Sequence changes in a nanobody modelled against a bacterial PIN domain-containing protein

The target is a bacterial PIN domain-containing protein with the sequence: MVNKFVDTNIFIEVFVRFGNKSDRCKALLKEAKNLQTSSFVFSEIEWVLRSAYELDKRVVVKCLKTVISSNIEIDNKMILVKAIEFYESHTVDWTDCLNIFLIKDDNVREIYSYDKGLSKFNWVKRLEP

The starting nanobody, numbered sequentially along its chain, is: QVQLVESGGGLVQAGGSLRLSCAASGFTENVWRMEWYRQAPGKEREGLAMIFLAGHGTRYADSVKGRFTISRDNAKNTVYLQMNSLKPEDTAVYYCNVLLIGLSLRIYDYWGQGTQVTVSA

Structure prediction before any mutation:
Amino acid sequence: MVNKFVDTNIFIEVFVRFGNKSDRCKALLKEAKNLQTSSFVFSEIEWVLRSAYELDKRVVVKCLKTVISSNIEIDNKMILVKAIEFYESHTVDWTDCLNIFLIKDDNVREIYSYDKGLSKFNWVKRLEP
Amino acid sequence: QVQLVESGGGLVQAGGSLRLSCAASGFTENVWRMEWYRQAPGKEREGLAMIFLAGHGTRYADSVKGRFTISRDNAKNTVYLQMNSLKPEDTAVYYCNVLLIGLSLRIYDYWGQGTQVTVSA
């Protein structure tokens, strides 16, 4: 079977919107099979919910968890699971979580960044140019 | 078994206030959010407000923003809709809805029977 890709706005319609379009998106996610999405969509979901809709982190984490636990095919799924868990338990940006777990999987341990918050990832060394 | 019990509807003069309640029972920890909708005769059902039970957050339709406030009592799985500055166009049957989004995008909703709100000029 050939998969169909689920873009960010389908998830946004389900999580935070009213109306006929939202209802159709809910029906799609409830009933459709052979779906896939990407780790980038997770980053867009987090950004939209946190920045545009101003939802708190606990709500955003629950949205990410319900997607990652679904039968939707997702690249780097185990990296995403770990990133979501770390994001939930620490005061860090989502993109930092994702990037740091991606480089951990590539055995990269040094990162050029001015973001002192990266000190919360104990397996990396932060370098300032 | 899932039960929704709505209360607080009635007749009120324009400019007045009402507080609606929706008590939900028989739900698991899957409850994602509770919502208020309304439907006037001959019109489509309109979403008004939602409140997330898995954290913090509320949202309002533009038509009621600033006049209606949704709130919750987490211990009782009860939400309230405080309706201020009521107008005749707010006349409708008001419905409570509970949306459950569990793991694996399992999505369910349950509806109450509705409570009539009538706003006289």
């Amino acid at each position: 079977m050939v998969n169909k890709f689920v873009d960010t706005n389908i998830f946004i319609e389900v999580f935070v919107r009213f109306g006929n379009k939202s209802d159709r998106c809910k029906a799609l996610l409830k009933e459709a099979k052979n779906l896939q999405t990407s780790s980038f969509v997770f980053s867009e979901i987090e950004w939209v919910l946190r920045s545009a809709y101003e939802l708190d982190k606990r709500v955003v984490v629950k949205c990410l968890k319900t997607v990652i636990s679904s039968n939707i095919e997702i690249d780097n799924k185990m990296i995403l699971v770990k990133a979501i868990e770390f994001y939930e338990s620490h005061t860090v940006d989502w993109t930092d979580c994702l990037n740091i777990f991606l480089i951990k999987d590539d055995n990269v341990r040094e990162i050029y960044s001015y973001d002192k918050g990266l000190s919360k990832f104990n397996w990396v060394k932060r370098l300032e140019p | 078994q899932v039960q929704l019990v709505e209360s607080g509807g009635g007749l009120v003069q324009a400019g007045g206030s009402l507080r609606l309640s929706c008590a939900a029972s028989g739900f698991t920890e899957n409850v994602w959010r509770m919502e208020w909708y309304r439907q006037a005769p001959g019109k489509e059902r309109e979403g008004l407000a939602m409140i997330f039970l898995a954290g913090h957050g509320t949202r309002y339709a533009d038509s009621v923003k600033g006049r209606f406030t949704i709130s919750r009592d987490n211990a009782k799985n009860t939400v309230y809709l405080q309706m201020n500055s009521l107008k005749p166009e707010d006349t409708a049957v008001y419905y409570c809805n509970v949306l459950l989004i569990g793991l694996s995008l399992r999505i369910y909703d349950y509806w109450g029977q509705g409570t009539q709100v009538t706003v006289s000029a």

All structures are computed rather than measured, as is every judgement of whether a change helps, harms or maintains binding.

The first mutant carries L105F in CDR3, where the leucine lies against target L29, T66, V67 and S70 and forms a backbone hydrogen bond to T66. It is a better predicted binder and becomes the incumbent. The phenylalanine keeps those neighbours and also reaches target F11, V14 and F15. Its larger ring probably fills this mostly hydrophobic pocket more completely, outweighing the loss of backbone hydrogen bonds from binder positions 102 and 105 to T66.

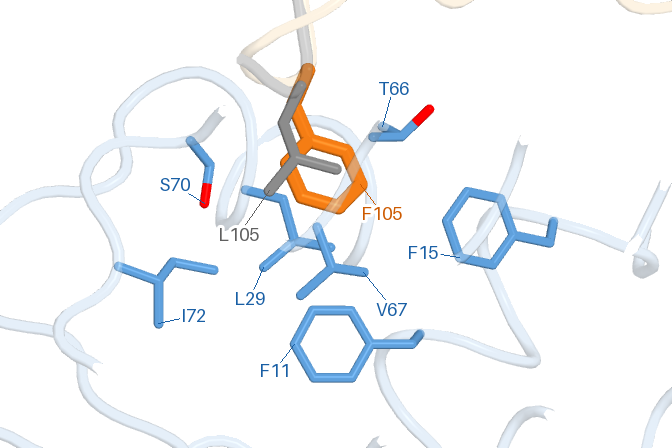
L105F among target F11, F15, L29, T66 and V67, with the old side chain gray, the new one orange and target residues blue. Each close-up shows one of several predicted models, with close polar atoms joined by dashes; the text goes by what most predictions agree on, which may be fewer bonds.

Mutant 2 combines L99M, S104N and F105I in CDR3. Binder L99 grazes target K26, S104 hydrogen bonds to target S69, and F105 occupies the pocket. The modelled interaction gets weaker. M99 settles against K26 and N104 against target N71, but the S69 bonds disappear, and I105 reaches only target L29, S70 and I72. A less well filled pocket and the missing bonds are both plausible causes.

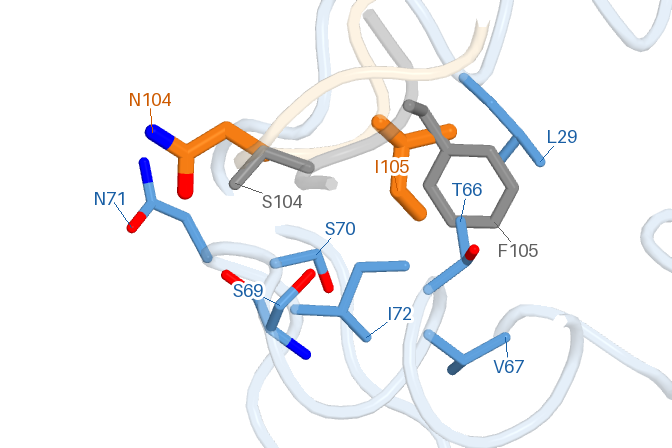
F105I and S104N beside target L29, S69, S70, N71 and I72.

Mutant 3 makes F52N and G55L in CDR2, and G102D and S104P in CDR3. Binder F52 rests on target V16 and L55, G55 skims target D56 and R58, G102 skims target T66, and S104 bonds to target S69. The set is predicted to be damaging. The nanobody shifts, positions 52, 55 and 102 make no lasting contact, and P104 only brushes S69. Losing an aromatic contact and the serine's hydrogen bonds may have loosened both loops.

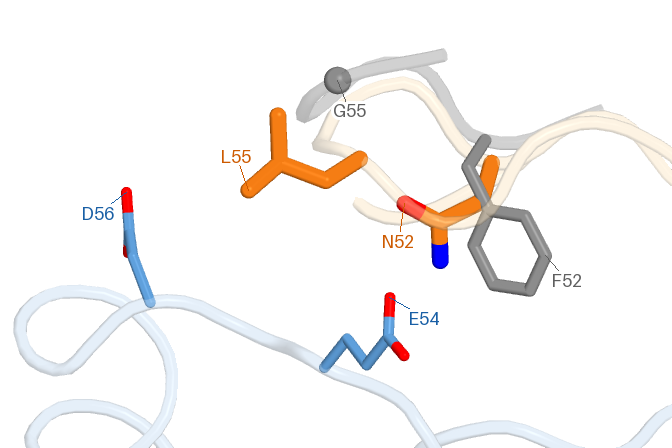
F52N and G55L near target E54 and D56, with the old binder superposed on the new pose.

Mutant 4 pairs the framework change G47F with I101V and I107G in CDR3. Binder G47 lightly touches target F18, I101 lightly touches target V14, F15 and T66, and I107 lies against target K26 and K30. This is a far poorer predicted binder. No reliable complex emerges, so contacts cannot explain the result, although both CDR3 changes remove hydrophobic surface.

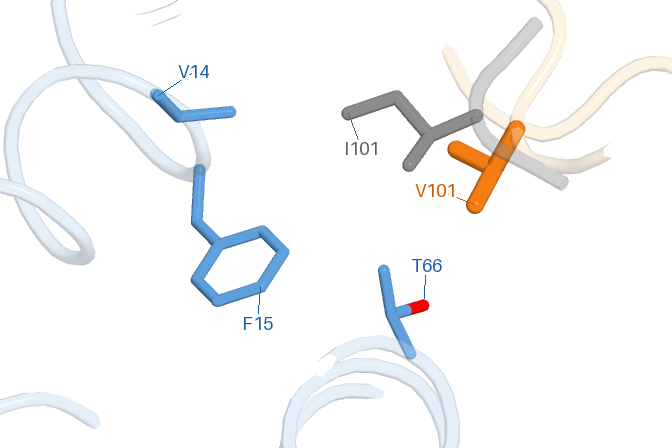
I101V near target V14, F15 and T66, with the mutant superposed on the incumbent's pose.

Mutant 5 introduces N30E in CDR1 and L99Q, I101F and F105Q in CDR3. Binder N30 has no stable partner, L99 and I101 touch the target lightly, and F105 fills the pocket. The modelled interaction weakens. E30 gains a salt bridge to target K62, Q99 still grazes target K26 and F101 meets target T66, but Q105 retains only target S70. Replacing the buried ring with a polar amide probably costs more than the bridge returns.

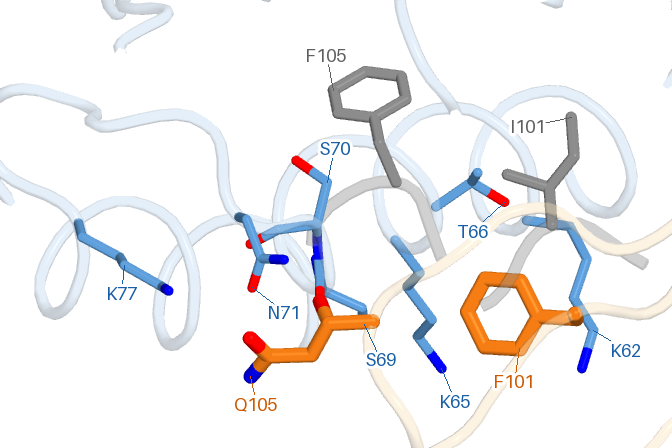
F105Q and I101F near target T66, S69 and S70, with the old binder superposed on the new pose.

Mutant 6 carries only F105P, replacing the ring held among target F11, V14, F15, L29 and V67. The change is predicted to be severely damaging, and the nanobody can no longer be placed with confidence. Proline is presumably too short to fill the pocket, and it may also distort the loop.

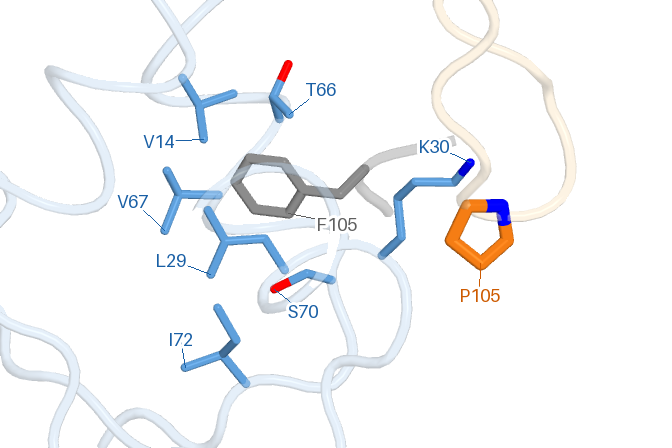
F105P near target V14, L29, T66 and V67, with the mutant superposed on the incumbent's pose.

Mutant 7 combines framework L48F with L99R, F105Y and I107M. Binder L48 grazes target F18, L99 grazes target K26, F105 sits in the pocket, and I107 contacts target K26 and K30. The result is a poorer predicted binder, in a shifted pose. F48 still grazes F18, while R99 hydrogen bonds to target V14 and S22 and forms a salt bridge with target D23, though close to the like-charged K26. Y105 leaves the pocket to hydrogen bond with target K65, and M107 moves onto target V14, F15 and T66. The pocket may have no partner for a hydroxyl, but the other changes could also drive the rearrangement.

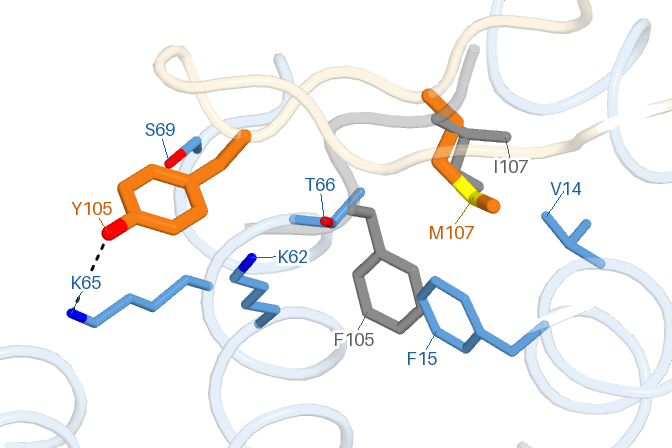
F105Y and I107M near target V14, F15, K65 and T66, with the old binder superposed on the new pose.

Mutant 8 makes F52G, L99F, L103F and S104T. Binder F52 contacts target V16 and L55, L99 skims target K26, and L103 and S104 both engage target S69. The modelled interaction gets much weaker, leaving no dependable structure. Removal of the F52 ring is one suspect, but the changes cannot be separated.

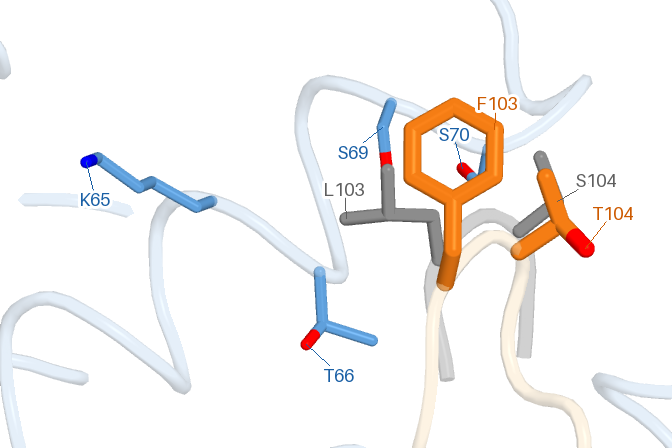
S104T and L103F beside target K65, T66, S69 and S70.

Mutant 9 carries L103P alone, at a CDR3 leucine that leans on target S69. The change is predicted to be tolerated, with no clear gain, so the L105F design remains the incumbent. P103 only brushes S69, while binder H56 and I101 pick up contacts with target D56 and T66, and binder R33 loses a hydrogen bond to target R17. The leucine side chain appears dispensable.

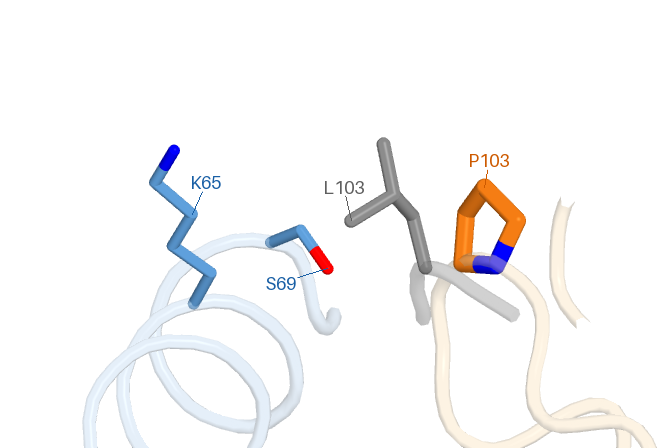
L103P beside target K65 and S69.

Mutant 10 carries G47D, at the framework glycine that grazes target F18. Predicted binding is essentially unchanged, and the change is not kept. D47 lies against F18 and hydrogen bonds to the backbone of target G19, but binder R33 loses its bond to the target V14 backbone. The gain and loss may roughly cancel.

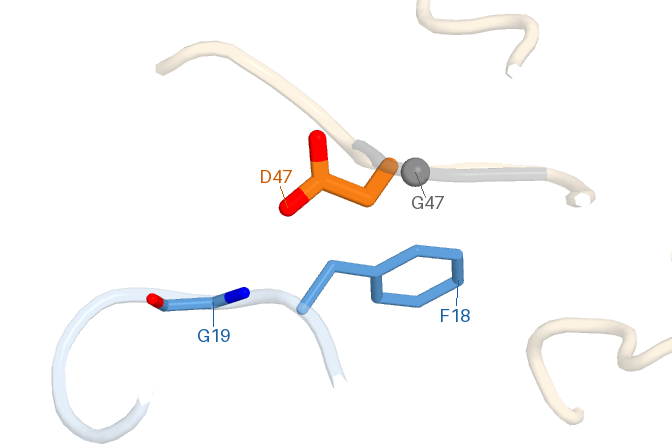
G47D beside target F18 and G19.

Mutant 11 combines G47K, L103Q and F105W, at the binder positions facing target F18, target S69 and the pocket, respectively. It is a much poorer predicted binder and yields no trustworthy pose. Tryptophan may be too bulky for the pocket, although either of the other changes could be responsible.

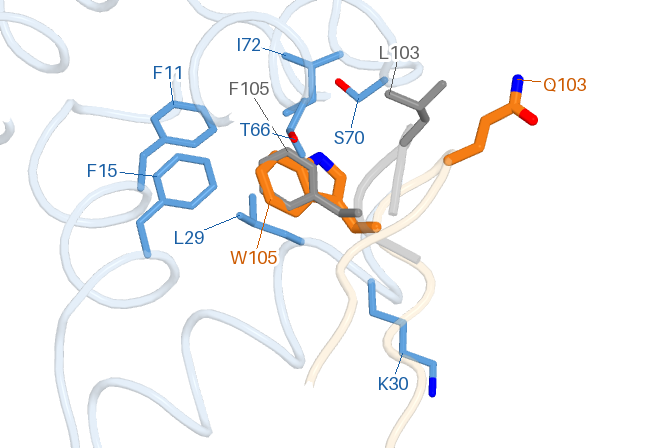
F105W and L103Q near target F11, F15, L29, T66 and S70.

Mutant 12 makes L103P, S104F and I107Y. Binder L103 leans on target S69, S104 hydrogen bonds to it, and I107 lies against target K26 and K30. Together the changes are predicted to be advantageous, and all pass into the new incumbent. P103 again only brushes S69. F104 forms a backbone-to-backbone hydrogen bond with S69 and covers target S70 and N71. Y107 keeps both lysine contacts, adds target V14 and hydrogen bonds to the K26 backbone. Since L103P alone is neutral, the added aromatic surface probably supplies the gain, despite binder W32 and R33 losing some contacts.

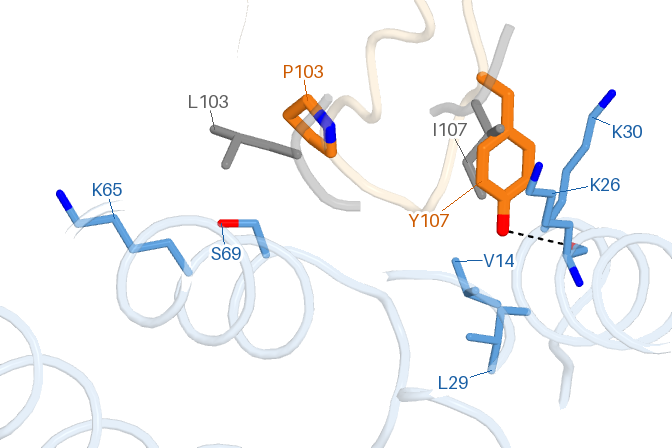
I107Y and L103P near target V14, K26, K30 and S69.

Mutant 13 carries Y107R, replacing the tyrosine that spans target V14, K26 and K30. The modelled interaction becomes far weaker. R107 retains only K26, placing positive charges side by side, and binder R33, F52 and I101 lose contacts with target V14, V16 and F15, respectively. Charge repulsion probably compounds the loss of the ring and its hydrogen bond.

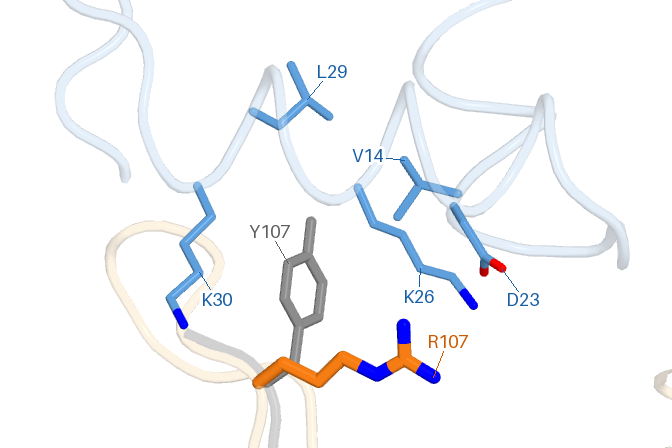
Y107R near target V14, D23, K26 and K30.

Mutant 14 combines A54E in CDR2 with L99F, L100G and D109E in CDR3. Binder A54 grazes target R58 and L99 grazes target K26, while L100 and D109 have no lasting target contact. This is a better predicted binder, and it takes over as the incumbent. E54 lies along R58 and forms a salt bridge with target K62, F99 rests on K26, and G100 and E109 stay clear of the target. Binder Y37 also gains contact with target F18. An acid beside basic residues and a ring against a lysine chain are both plausible benefits, but neither is tested alone.

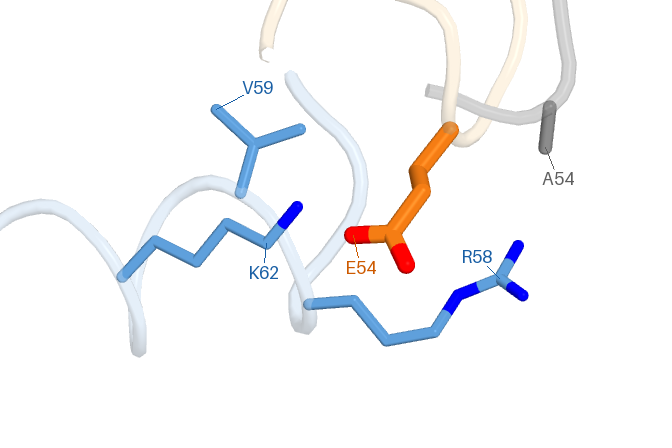
A54E beside target R58, V59 and K62.

Mutant 15 carries Y107N, at the tyrosine that contacts target V14, K26 and K30 and bonds to the K26 backbone. The change is predicted to be damaging. N107 only skims K26, probably because it is too short to span the site. A loss even with an uncharged replacement suggests that the tyrosine's own contacts matter.

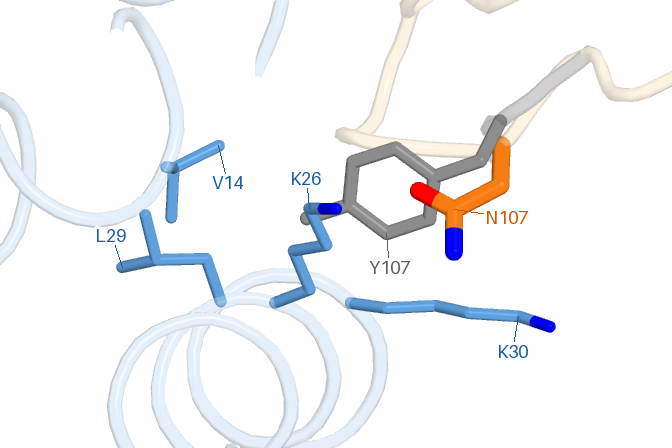
Y107N near target V14, K26, L29 and K30.

The best design overall is mutant 14, which carries A54E, L99F, L100G, L103P, S104F, L105F, I107Y and D109E. It is a far better predicted binder than the starting nanobody, and its interface is modelled with confidence. Its sequence is: QVQLVESGGGLVQAGGSLRLSCAASGFTENVWRMEWYRQAPGKEREGLAMIFLEGHGTRYADSVKGRFTISRDNAKNTVYLQMNSLKPEDTAVYYCNVFGIGPFFRYYEYWGQGTQVTVSA

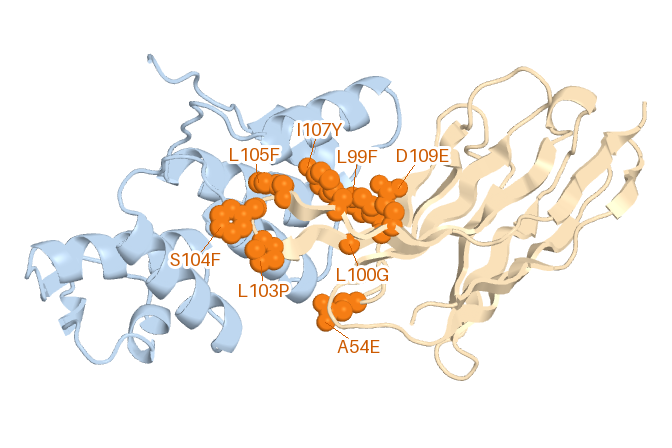
The whole final complex, with the target pale blue, the binder pale orange and side chains that differ from the start as orange spheres.

Against this target, the predictions favor an aromatic CDR3. The best-supported choices are phenylalanine at binder position 105, in the pocket lined by target F11, F15, L29 and V67, and tyrosine at 107, across target V14, K26 and K30. Phenylalanines at 104, by target S69 to N71, and at 99, by K26, and glutamate at 54, by target R58 and K62, also appear suitable, though each arrives with other changes. Binder W32, M50 and F52 provide hydrophobic contact with target F15 to F18, L55 and V59, while R33 bonds to the F15 backbone. Position 103 tolerates proline and position 47 tolerates aspartate.

The predictions disfavor proline at 105 and either a positive charge or a short polar side chain at 107. With less certainty, because other changes accompany them, they also argue against any other tested replacement of F105 and against removing the ring at 52.